Student: The target is an ESAT-6-like protein from Eubacteriales: MSAFSVTASQLRKKAEDLTNLNSRLKNEIGTLEGYENQLASMWEGQAQAAFRNAFNNDKGQMNAFATAIDQYVTALLNIAAKYEQAEQKNQEIASSRTYK

The starting binder is this nanobody, numbered sequentially: QVQLVESGGGLVQAGDSLRLSCAASGRDIKYYAVAWFRQAPGKEREFVAAILMLLGSTYYADSVRGRFTISKDNAKNTVNLRMNSLKSEDTAIYYCAAGIVANPDELVDPDAFAYWGQGTQVTVSS

Predicted complex (target, then binder):
């Protein structure tokens, strides 16, 4: 076996690892929102509004990043399926060539 | 190869709830999209809901959004559809389907799914 070959199993493992990391990121975004709500409740007026607006913008960027990672996971699973299909076809070709 | 078996169908009254289950065997469905489709008599098979088993992302037809909930249990290799506030127009055979789907827009297309169950009847009487 080549040290440089990529398997469907390796791609699926990476998709799982990214899914787990991204799930943790989404949880931490939720935790930060909770802290923002606590801090914002300690203030009033324009300072509170400025703080909330800045945080909402940063949260939007973090959510967009998390969404992009989910899309990458989906792409990895599709690539893994294509590798599996190609490997099955190669095994069929190899079997048909083992004649007498 | 994946074998899918639906259960939980039956006859209920409008406004009732039902829980459908889709049990998978043969292969682990962790990397698949799993969807529910339904077919009423004389109509085409219609998308109901889907879940990406790895990501946990869920998708719903507009006609069921807010009433139906799709969920997964990776340990049992199953997918569930909780159907609340059932209406007579929900009467159909409900099919579980599984496939590798590259993009959520394909989830509404029955042709994107390679594996299908035999279906379970849901009948909602008024």
């Amino acid at each position: 076996m080549s040290a440089f070959s990529v398997t469907a199993s390796q791609l699926r493992k990476k998709a799982e690892d990214l899914t787990n990391l991204n799930s943790r990121l989404k949880n931490e975004i939720g935790t930060l929102e909770g802290y923002e709500n606590q801090l914002a409740s300690m203030w009033e007026g324009q300072a509170q509004a400025a703080f909330r607006n800045a945080f909402n913008n940063d949260k939007g960027q973090m959510n967009a990043f998390a969404t992009a990672i989910d899309q990458y996971v989906t792409a990895l699973l599709n690539i893994a399926a294509k590798y599996e299909q190609a490997e099955q076809k190669n095994q069929e070709i190899a079997s048909s060539r083992t004649y007498k | 190869q994946v074998q899918l078996v639906e259960s939980g169908g039956g006859l209920v009254q409008a406004g009732d709830s039902l829980r459908l289950s889709c049990a998978a065997s043969g292969r682990d469905i962790k990397y698949y999209a799993v969807a529910w489709f339904r077919q009423a008599p004389g109509k085409e098979r219609e998308f109901v809901a889907a879940i990406l088993m790895l990501l946990g992302s869920t998708y719903y037809a507009d006609s069921v959004r807010g009433r139906f909930t799709i969920s997964k249990d990776n340990a049992k290799n199953t997918v569930n559809l909780r159907m609340n506030s059932l209406k007579s127009e929900d009467t159909a055979i409900y099919y579980c389907a599984a496939g590798i789907v590259a993009n959520p827009d394909e989830l509404v297309d029955p042709d994107a799914f390679a594996y299908w169950g035999q279906g379970t009847q849901v009948t909602v009487s008024s």

Tutor: Every structure and every shift in binding described here is predicted, not measured.

Student: What comes of giving the binder lysine in place of Arg27, phenylalanine in place of Leu54 and glycine in place of Asn103?

Tutor: That design is expected to be a far weaker binder than the start, which remains the incumbent. Leu54, in CDR2, rests against target Ala15, Glu16, Thr19 and Leu77, while Arg27, in CDR1, forms a salt bridge with target Glu84. No reliable pose emerges afterward; perhaps the ring is too bulky for leucine's site.

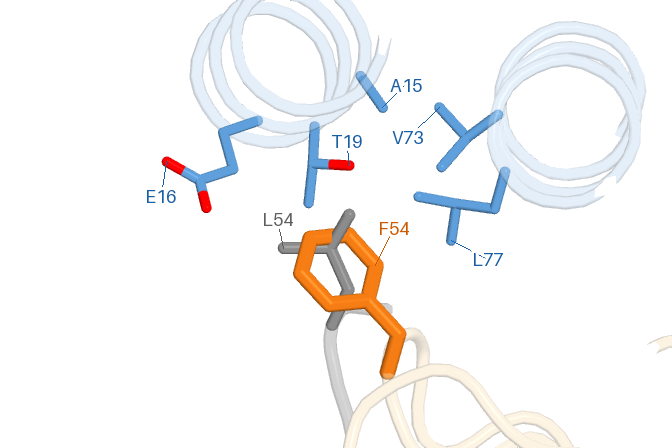
Phenylalanine (new, orange) in place of Leu54 (old, gray), with target Ala15, Glu16, Thr19 and Leu77 (blue). The close-ups each come from a single predicted structure, whose polar contacts are dashed; the discussion ignores those that don't recur across predictions.

Student: And phenylalanine in place of Ile100, methionine in place of Val101 and aspartate in place of Asn103?

Tutor: Expect a much weaker binder, with no dependable placement. In the incumbent's CDR3, Ile100 lies against target Ala81 and the other two graze target Thr74. Extra bulk or the new charge could be responsible.

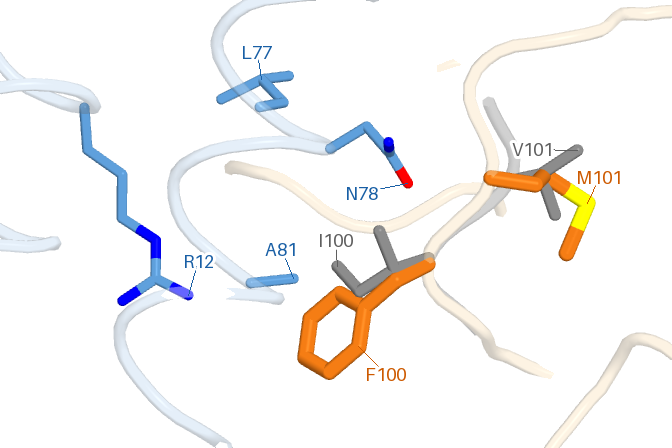
Phenylalanine in place of Ile100 and methionine in place of Val101, with target Asn78 and Ala81.

Student: What about histidine in place of both Arg27 and Leu52, with valine in place of Leu54?

Tutor: The prediction is a far weaker binder of uncertain pose. Leu52 only brushes target Thr74, but mostly neutral histidine may lose Arg27's salt bridge, and valine may fall short of the patch Leu54 covers.

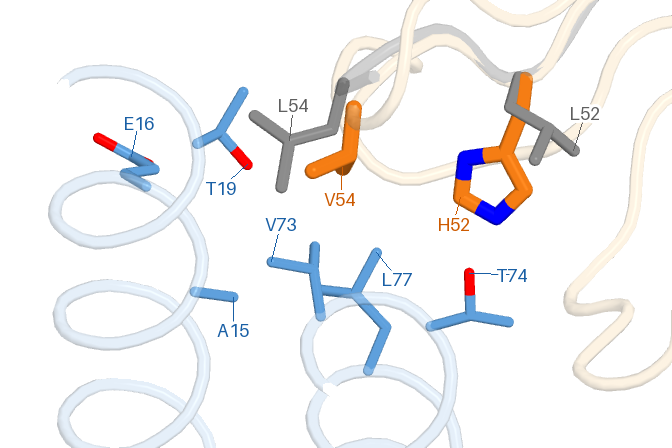
Valine in place of Leu54 and histidine in place of Leu52, with target Thr19, Thr74 and Leu77.

Student: How about tryptophan in place of Tyr31 and asparagine in place of Asp109?

Tutor: This is expected to be a stronger binder, and becomes the incumbent. In CDR1, Trp31 keeps tyrosine's packing against target Arg12, Glu16 and Leu77 but gives up its hydrogen bond to Glu16. Binder Arg27 also no longer sits near the similarly charged target Arg12. Position 109 has no lasting contact either way, so the broader ring is the likelier cause.

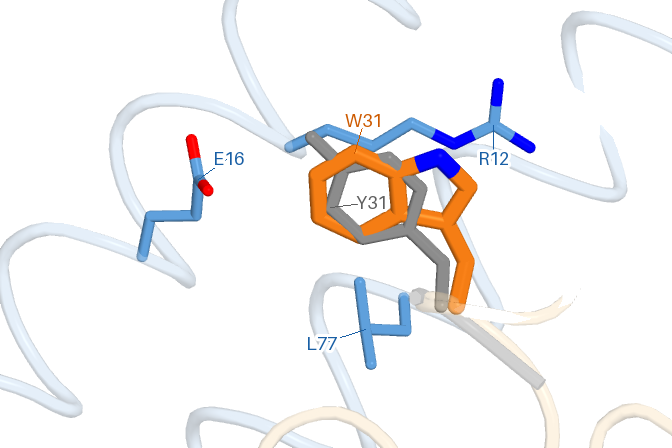
Tryptophan in place of Tyr31, with target Arg12, Glu16 and Leu77.

Student: Lysine in place of Leu54 and methionine in place of Ala102?

Tutor: A far weaker binder is expected, without a convincing pose. Ala102, in CDR3, touches target Asn78 and hydrogen-bonds through the backbone to target Thr74. Methionine may crowd that close approach, while lysine brings charge into Leu54's packing site.

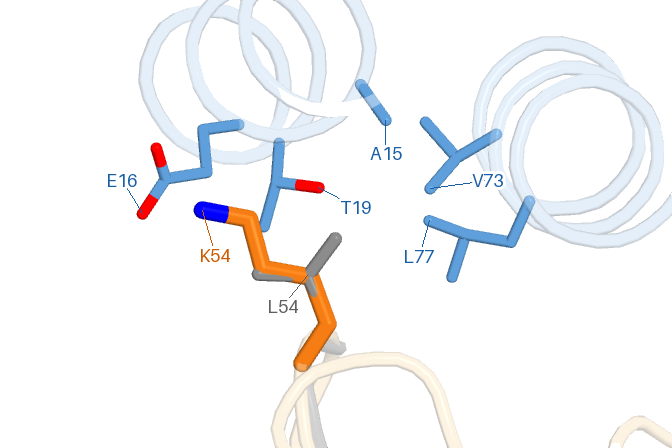
Lysine in place of Leu54, with target Ala15, Glu16, Thr19 and Leu77.

Student: Isoleucine in place of Val101 and aspartate in place of Ala114?

Tutor: Predicted binding is about the same, so the incumbent stays. Either side chain at 101 merely skims target Thr74, and position 114 has no regular target contact before or after.

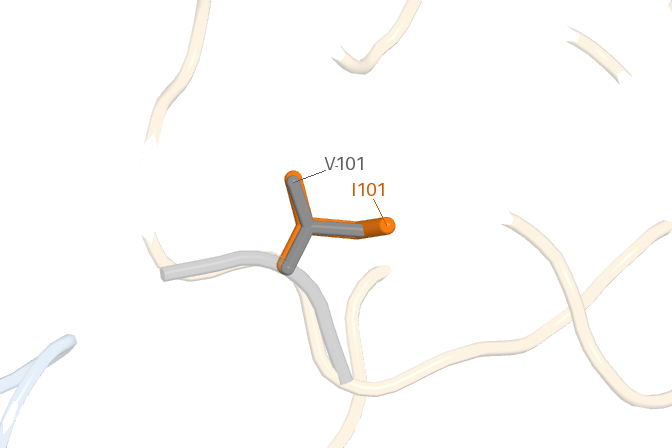
Isoleucine in place of binder Val101.

Student: What happens with glutamine in place of Trp31, serine in place of Leu55 and tyrosine in place of Ser57?

Tutor: It is expected to be a much weaker binder, and cannot be placed reliably. Ser57 has no steady partner, but Leu55, in CDR2, leans on target Thr19, Asp70 and Val73. Smaller polar residues there and at 31 probably sacrifice packing in both loops.

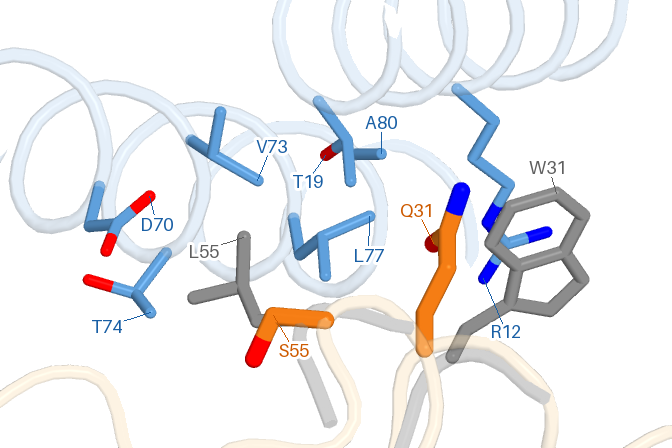
Serine in place of Leu55 and glutamine in place of Trp31, with target Arg12, Asp70, Val73 and Leu77.

Student: Tyrosine in place of Trp31 and leucine in place of Ile100?

Tutor: This pair gives a far weaker predicted binder, with no trustworthy pose. Ile100 lies against target Asn78 and Ala81 in the incumbent. Since the starting design holds a pose with Tyr31, leucine's different branching may contribute.

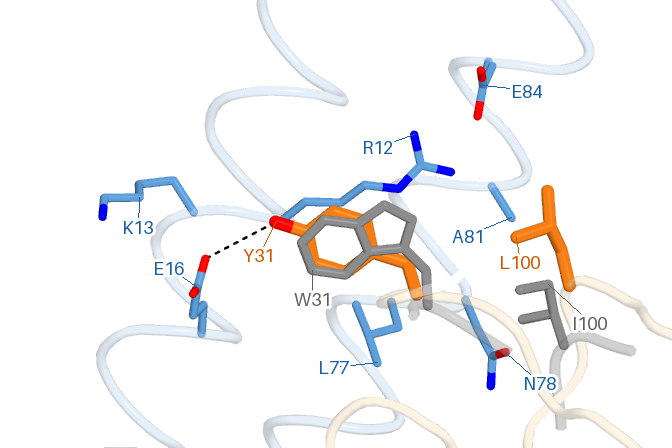
Tyrosine in place of Trp31 and leucine in place of Ile100, with target Arg12, Glu16, Asn78 and Ala81.

Student: And those two changes plus lysine in place of Leu55?

Tutor: Again the expectation is a far weaker binder than the incumbent, its pose unresolved. Lysine could in principle pair with target Asp70, which Leu55 touches, but there is no sign of rescue.

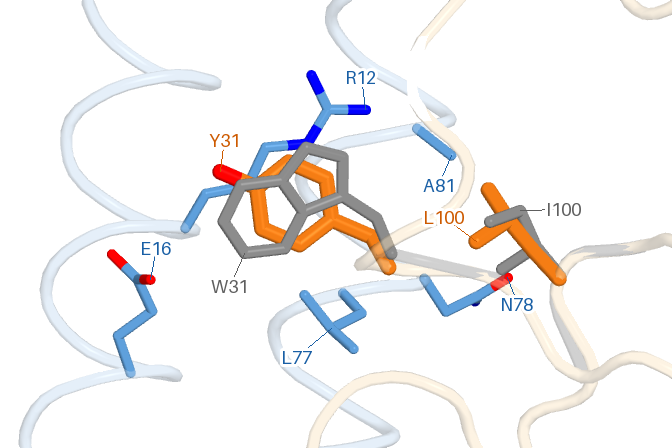
Leucine in place of Ile100 and tyrosine in place of Trp31, with target Arg12, Leu77 and Ala81.

Student: Valine in place of Leu54, asparagine in place of Ser57 and aspartate in place of Ala102?

Tutor: These are predicted to make a much weaker binder with no clear placement. Valine may underfill Leu54's site, and aspartate would be costly to bury where Ala102 meets target Asn78.

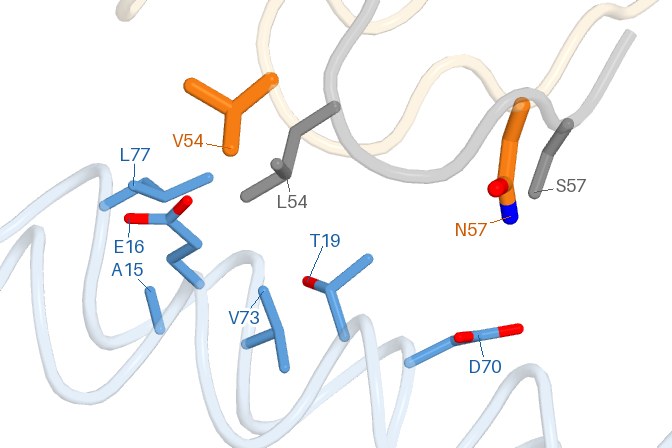
Valine in place of Leu54 and asparagine in place of Ser57, with target Thr19, Asp70 and Leu77.

Student: What of lysine in place of Arg27, proline in place of Ala33 and valine in place of Ala102?

Tutor: A stronger binder is expected, and all three changes carry forward. Val102 packs against target Thr74 and Leu77, and its backbone hydrogen bond now goes to target Asn78. Lys27 keeps the salt bridge to target Glu84, which gains a hydrogen bond from binder Tyr32, though Ile100 loses touch with target Asn78. Pro33, like alanine, has no steady contact. Added packing or a stiffer CDR1 could explain the gain.

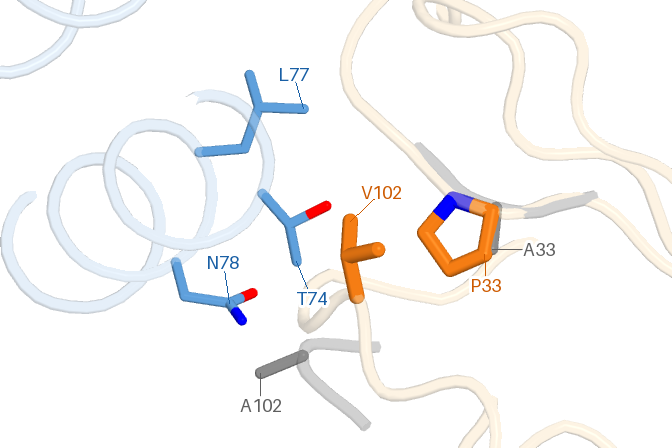
Valine in place of Ala102 and proline in place of Ala33, with target Thr74, Leu77 and Asn78.

Student: Tyrosine in place of both Leu55 and Val102, with phenylalanine in place of Ile100?

Tutor: That is expected to be a far weaker binder, lacking a reliable pose. Leu55 now sits against target Asp70 and Val73, Ile100 against target Ala81, and Val102 against target Thr74 and Leu77. Three rings may not fit along that helical surface.

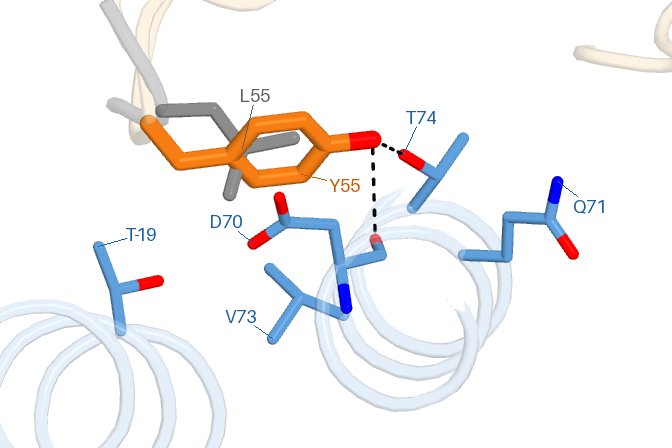
Tyrosine in place of Leu55, with target Thr19, Asp70 and Val73.

Student: Tyrosine in place of Trp31, histidine in place of Leu55 and alanine in place of Val102?

Tutor: The predictions point to a much weaker binder and leave its placement doubtful. Positions 31 and 102 both shrink where they touch target Leu77, and histidine is more polar than leucine, so lost hydrophobic contact is plausible.

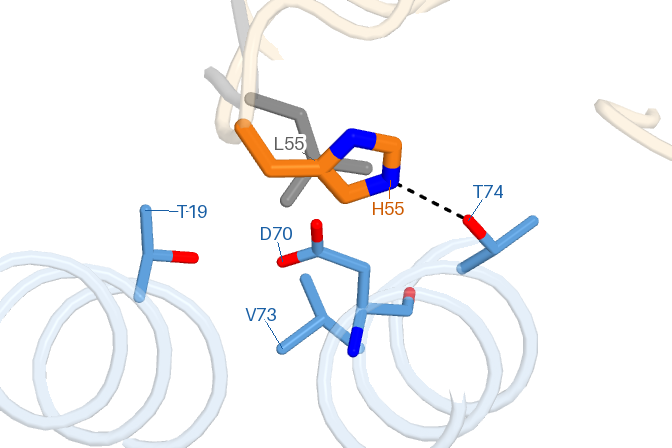
Histidine in place of Leu55, with target Thr19, Asp70 and Val73.

Student: Lysine in place of Leu54, aspartate in place of Leu55 and arginine in place of Val102?

Tutor: Expect a far weaker binder, with no credible pose. Three nonpolar packing residues become charged, and the new aspartate may also repel target Asp70.

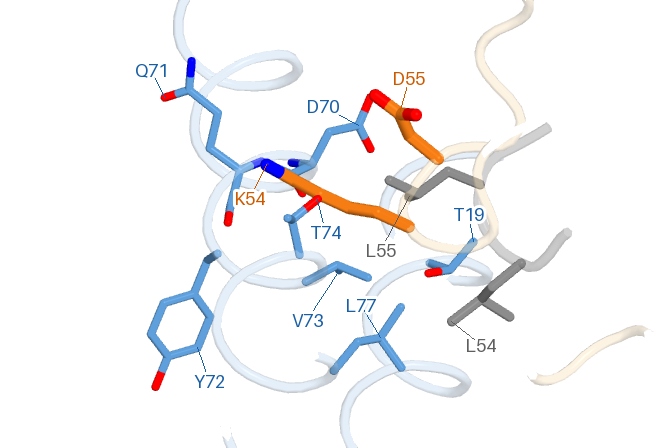
Lysine in place of Leu54 and aspartate in place of Leu55, with target Thr19, Asp70, Val73 and Leu77.

Student: How do histidine in place of Lys27, glutamate in place of Trp31 and serine in place of Val102 fare?

Tutor: Together they make a much weaker predicted binder that finds no settled pose. The salt bridge to target Glu84 is at risk, glutamate puts an acid where the ring meets target Glu16, and serine offers less packing surface than valine.

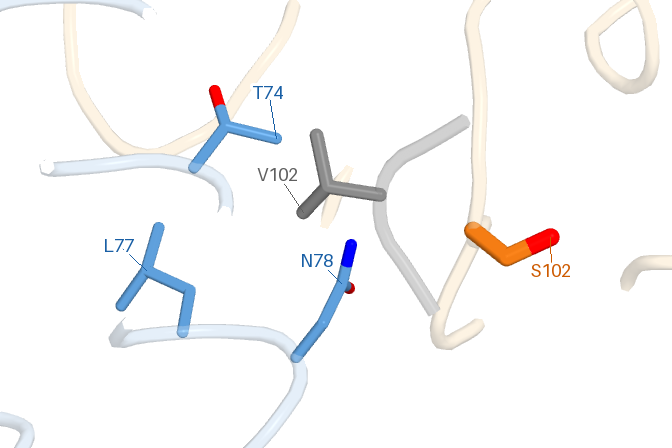
Serine in place of Val102, with target Thr74, Leu77 and Asn78.

Student: Leucine in place of Ile29, isoleucine in place of Val101 and threonine in place of Val102?

Tutor: This design is expected to be a stronger binder and takes over as incumbent. Ile101 packs against target Asn78, which valine only grazes. Thr102 retains the contact with target Thr74 and the backbone bond to target Asn78, but lets go of target Leu77. Position 29 still has no steady contact, while binder Tyr32 gains a hydrogen bond to target Arg12. The earlier design with Ile101 shows no gain, so any benefit from it may depend on its neighbors.

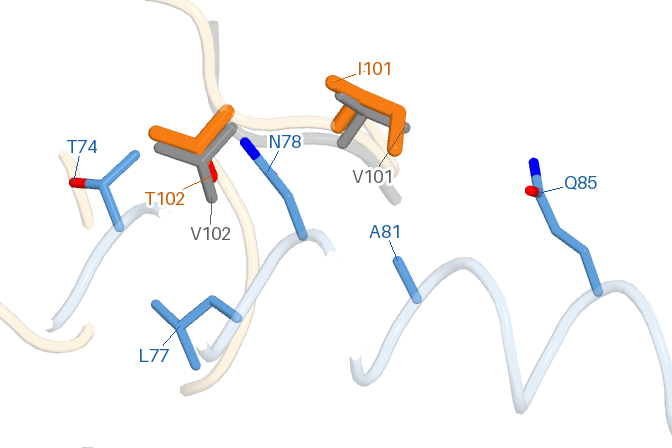
Threonine in place of Val102 and isoleucine in place of Val101, with target Thr74, Leu77 and Asn78.

Student: Isoleucine in place of Tyr32, with valine in place of both Ile100 and Ile101?

Tutor: A far weaker binder is predicted, and the pose shifts. Ile32 loses tyrosine's hydrogen bonds to target Arg12 and Glu84. Where Ile100 and Ile101 press against target Gln85 and Asn78, the shorter valines only brush target Ala81 and Asn78. Both kinds of loss probably matter.

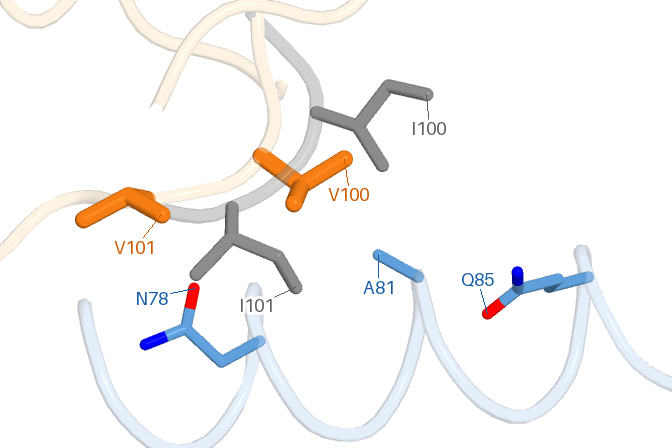
Valine in place of both Ile100 and Ile101, with target Asn78, Ala81 and Gln85.

Student: Phenylalanine in place of Leu55 and isoleucine in place of Thr102?

Tutor: It is expected to be a much weaker binder, with its pose in doubt. Leu55 fits against target Thr19, Asp70 and Val73, and Thr102 against target Thr74. Either larger replacement might push its loop away.

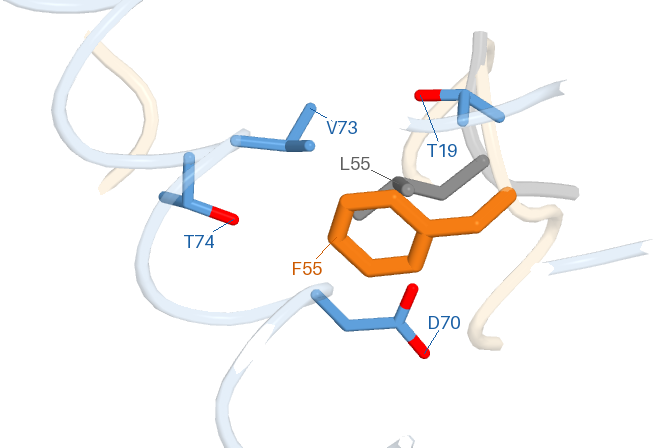
Phenylalanine in place of Leu55, with target Thr19, Asp70, Val73 and Thr74.

Student: Tyrosine in place of Trp31 and alanine in place of Thr102?

Tutor: The expectation is a far weaker binder. Tyr31 keeps the packing against target Arg12 and Leu77 and adds a hydrogen bond to target Glu16. Ala102 keeps the backbone bond but loses target Thr74. Elsewhere, Leu55 loses target Thr19 and Ile100 gains target Ala81. Reduced packing may contribute, but these modest differences don't fully explain so large a drop.

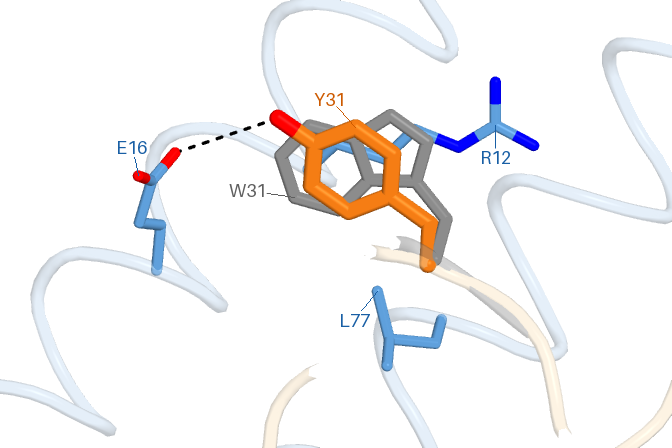
Tyrosine in place of Trp31, with target Arg12, Glu16 and Leu77.

Student: Which design is best overall?

Tutor: The incumbent, carrying Lys27, Leu29, Trp31, Pro33, Ile101, Thr102 and Asn109. It is expected to be a far stronger binder than the start, with moderate confidence in its modelled interface. Its sequence is: QVQLVESGGGLVQAGDSLRLSCAASGKDLKWYPVAWFRQAPGKEREFVAAILMLLGSTYYADSVRGRFTISKDNAKNTVNLRMNSLKSEDTAIYYCAAGIITNPDELVNPDAFAYWGQGTQVTVSS

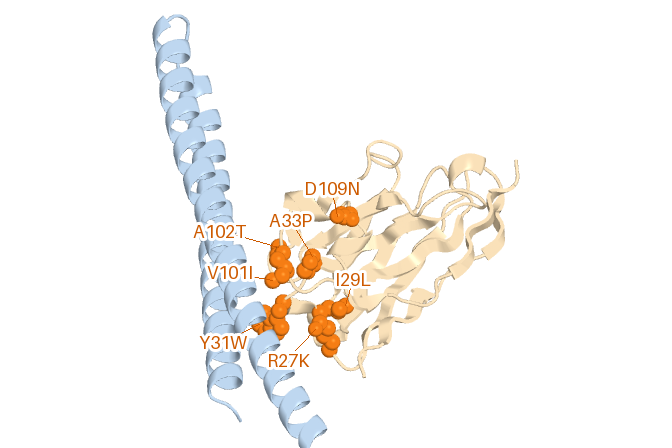
The final complex, with the target pale blue, the binder pale orange and side chains that differ from the start as orange spheres.

Student: So what does this target want from a binder?

Tutor: The predictions favor close packing on its helices from all three loops, though the changes come in groups, so each preference is an inference. In CDR1, they favor a positive Lys30 beside target Glu16, a broad Trp31 ring on target Arg12 and Leu77, and Tyr32 hydrogen-bonding to target Arg12 and Glu84. In CDR2, leucines at 54 and 55 cover the patch around target Thr19, Val73 and Leu77. In CDR3, isoleucines at 100 and 101 reach target Gln85 and Asn78, while a compact, branched threonine or valine at 102 fits against target Thr74.

They disfavor designs that put aromatic, charged or smaller residues at 54 and 55, shrink Trp31, replace Tyr32 or Ile100, or make 102 bulky, charged or smaller again.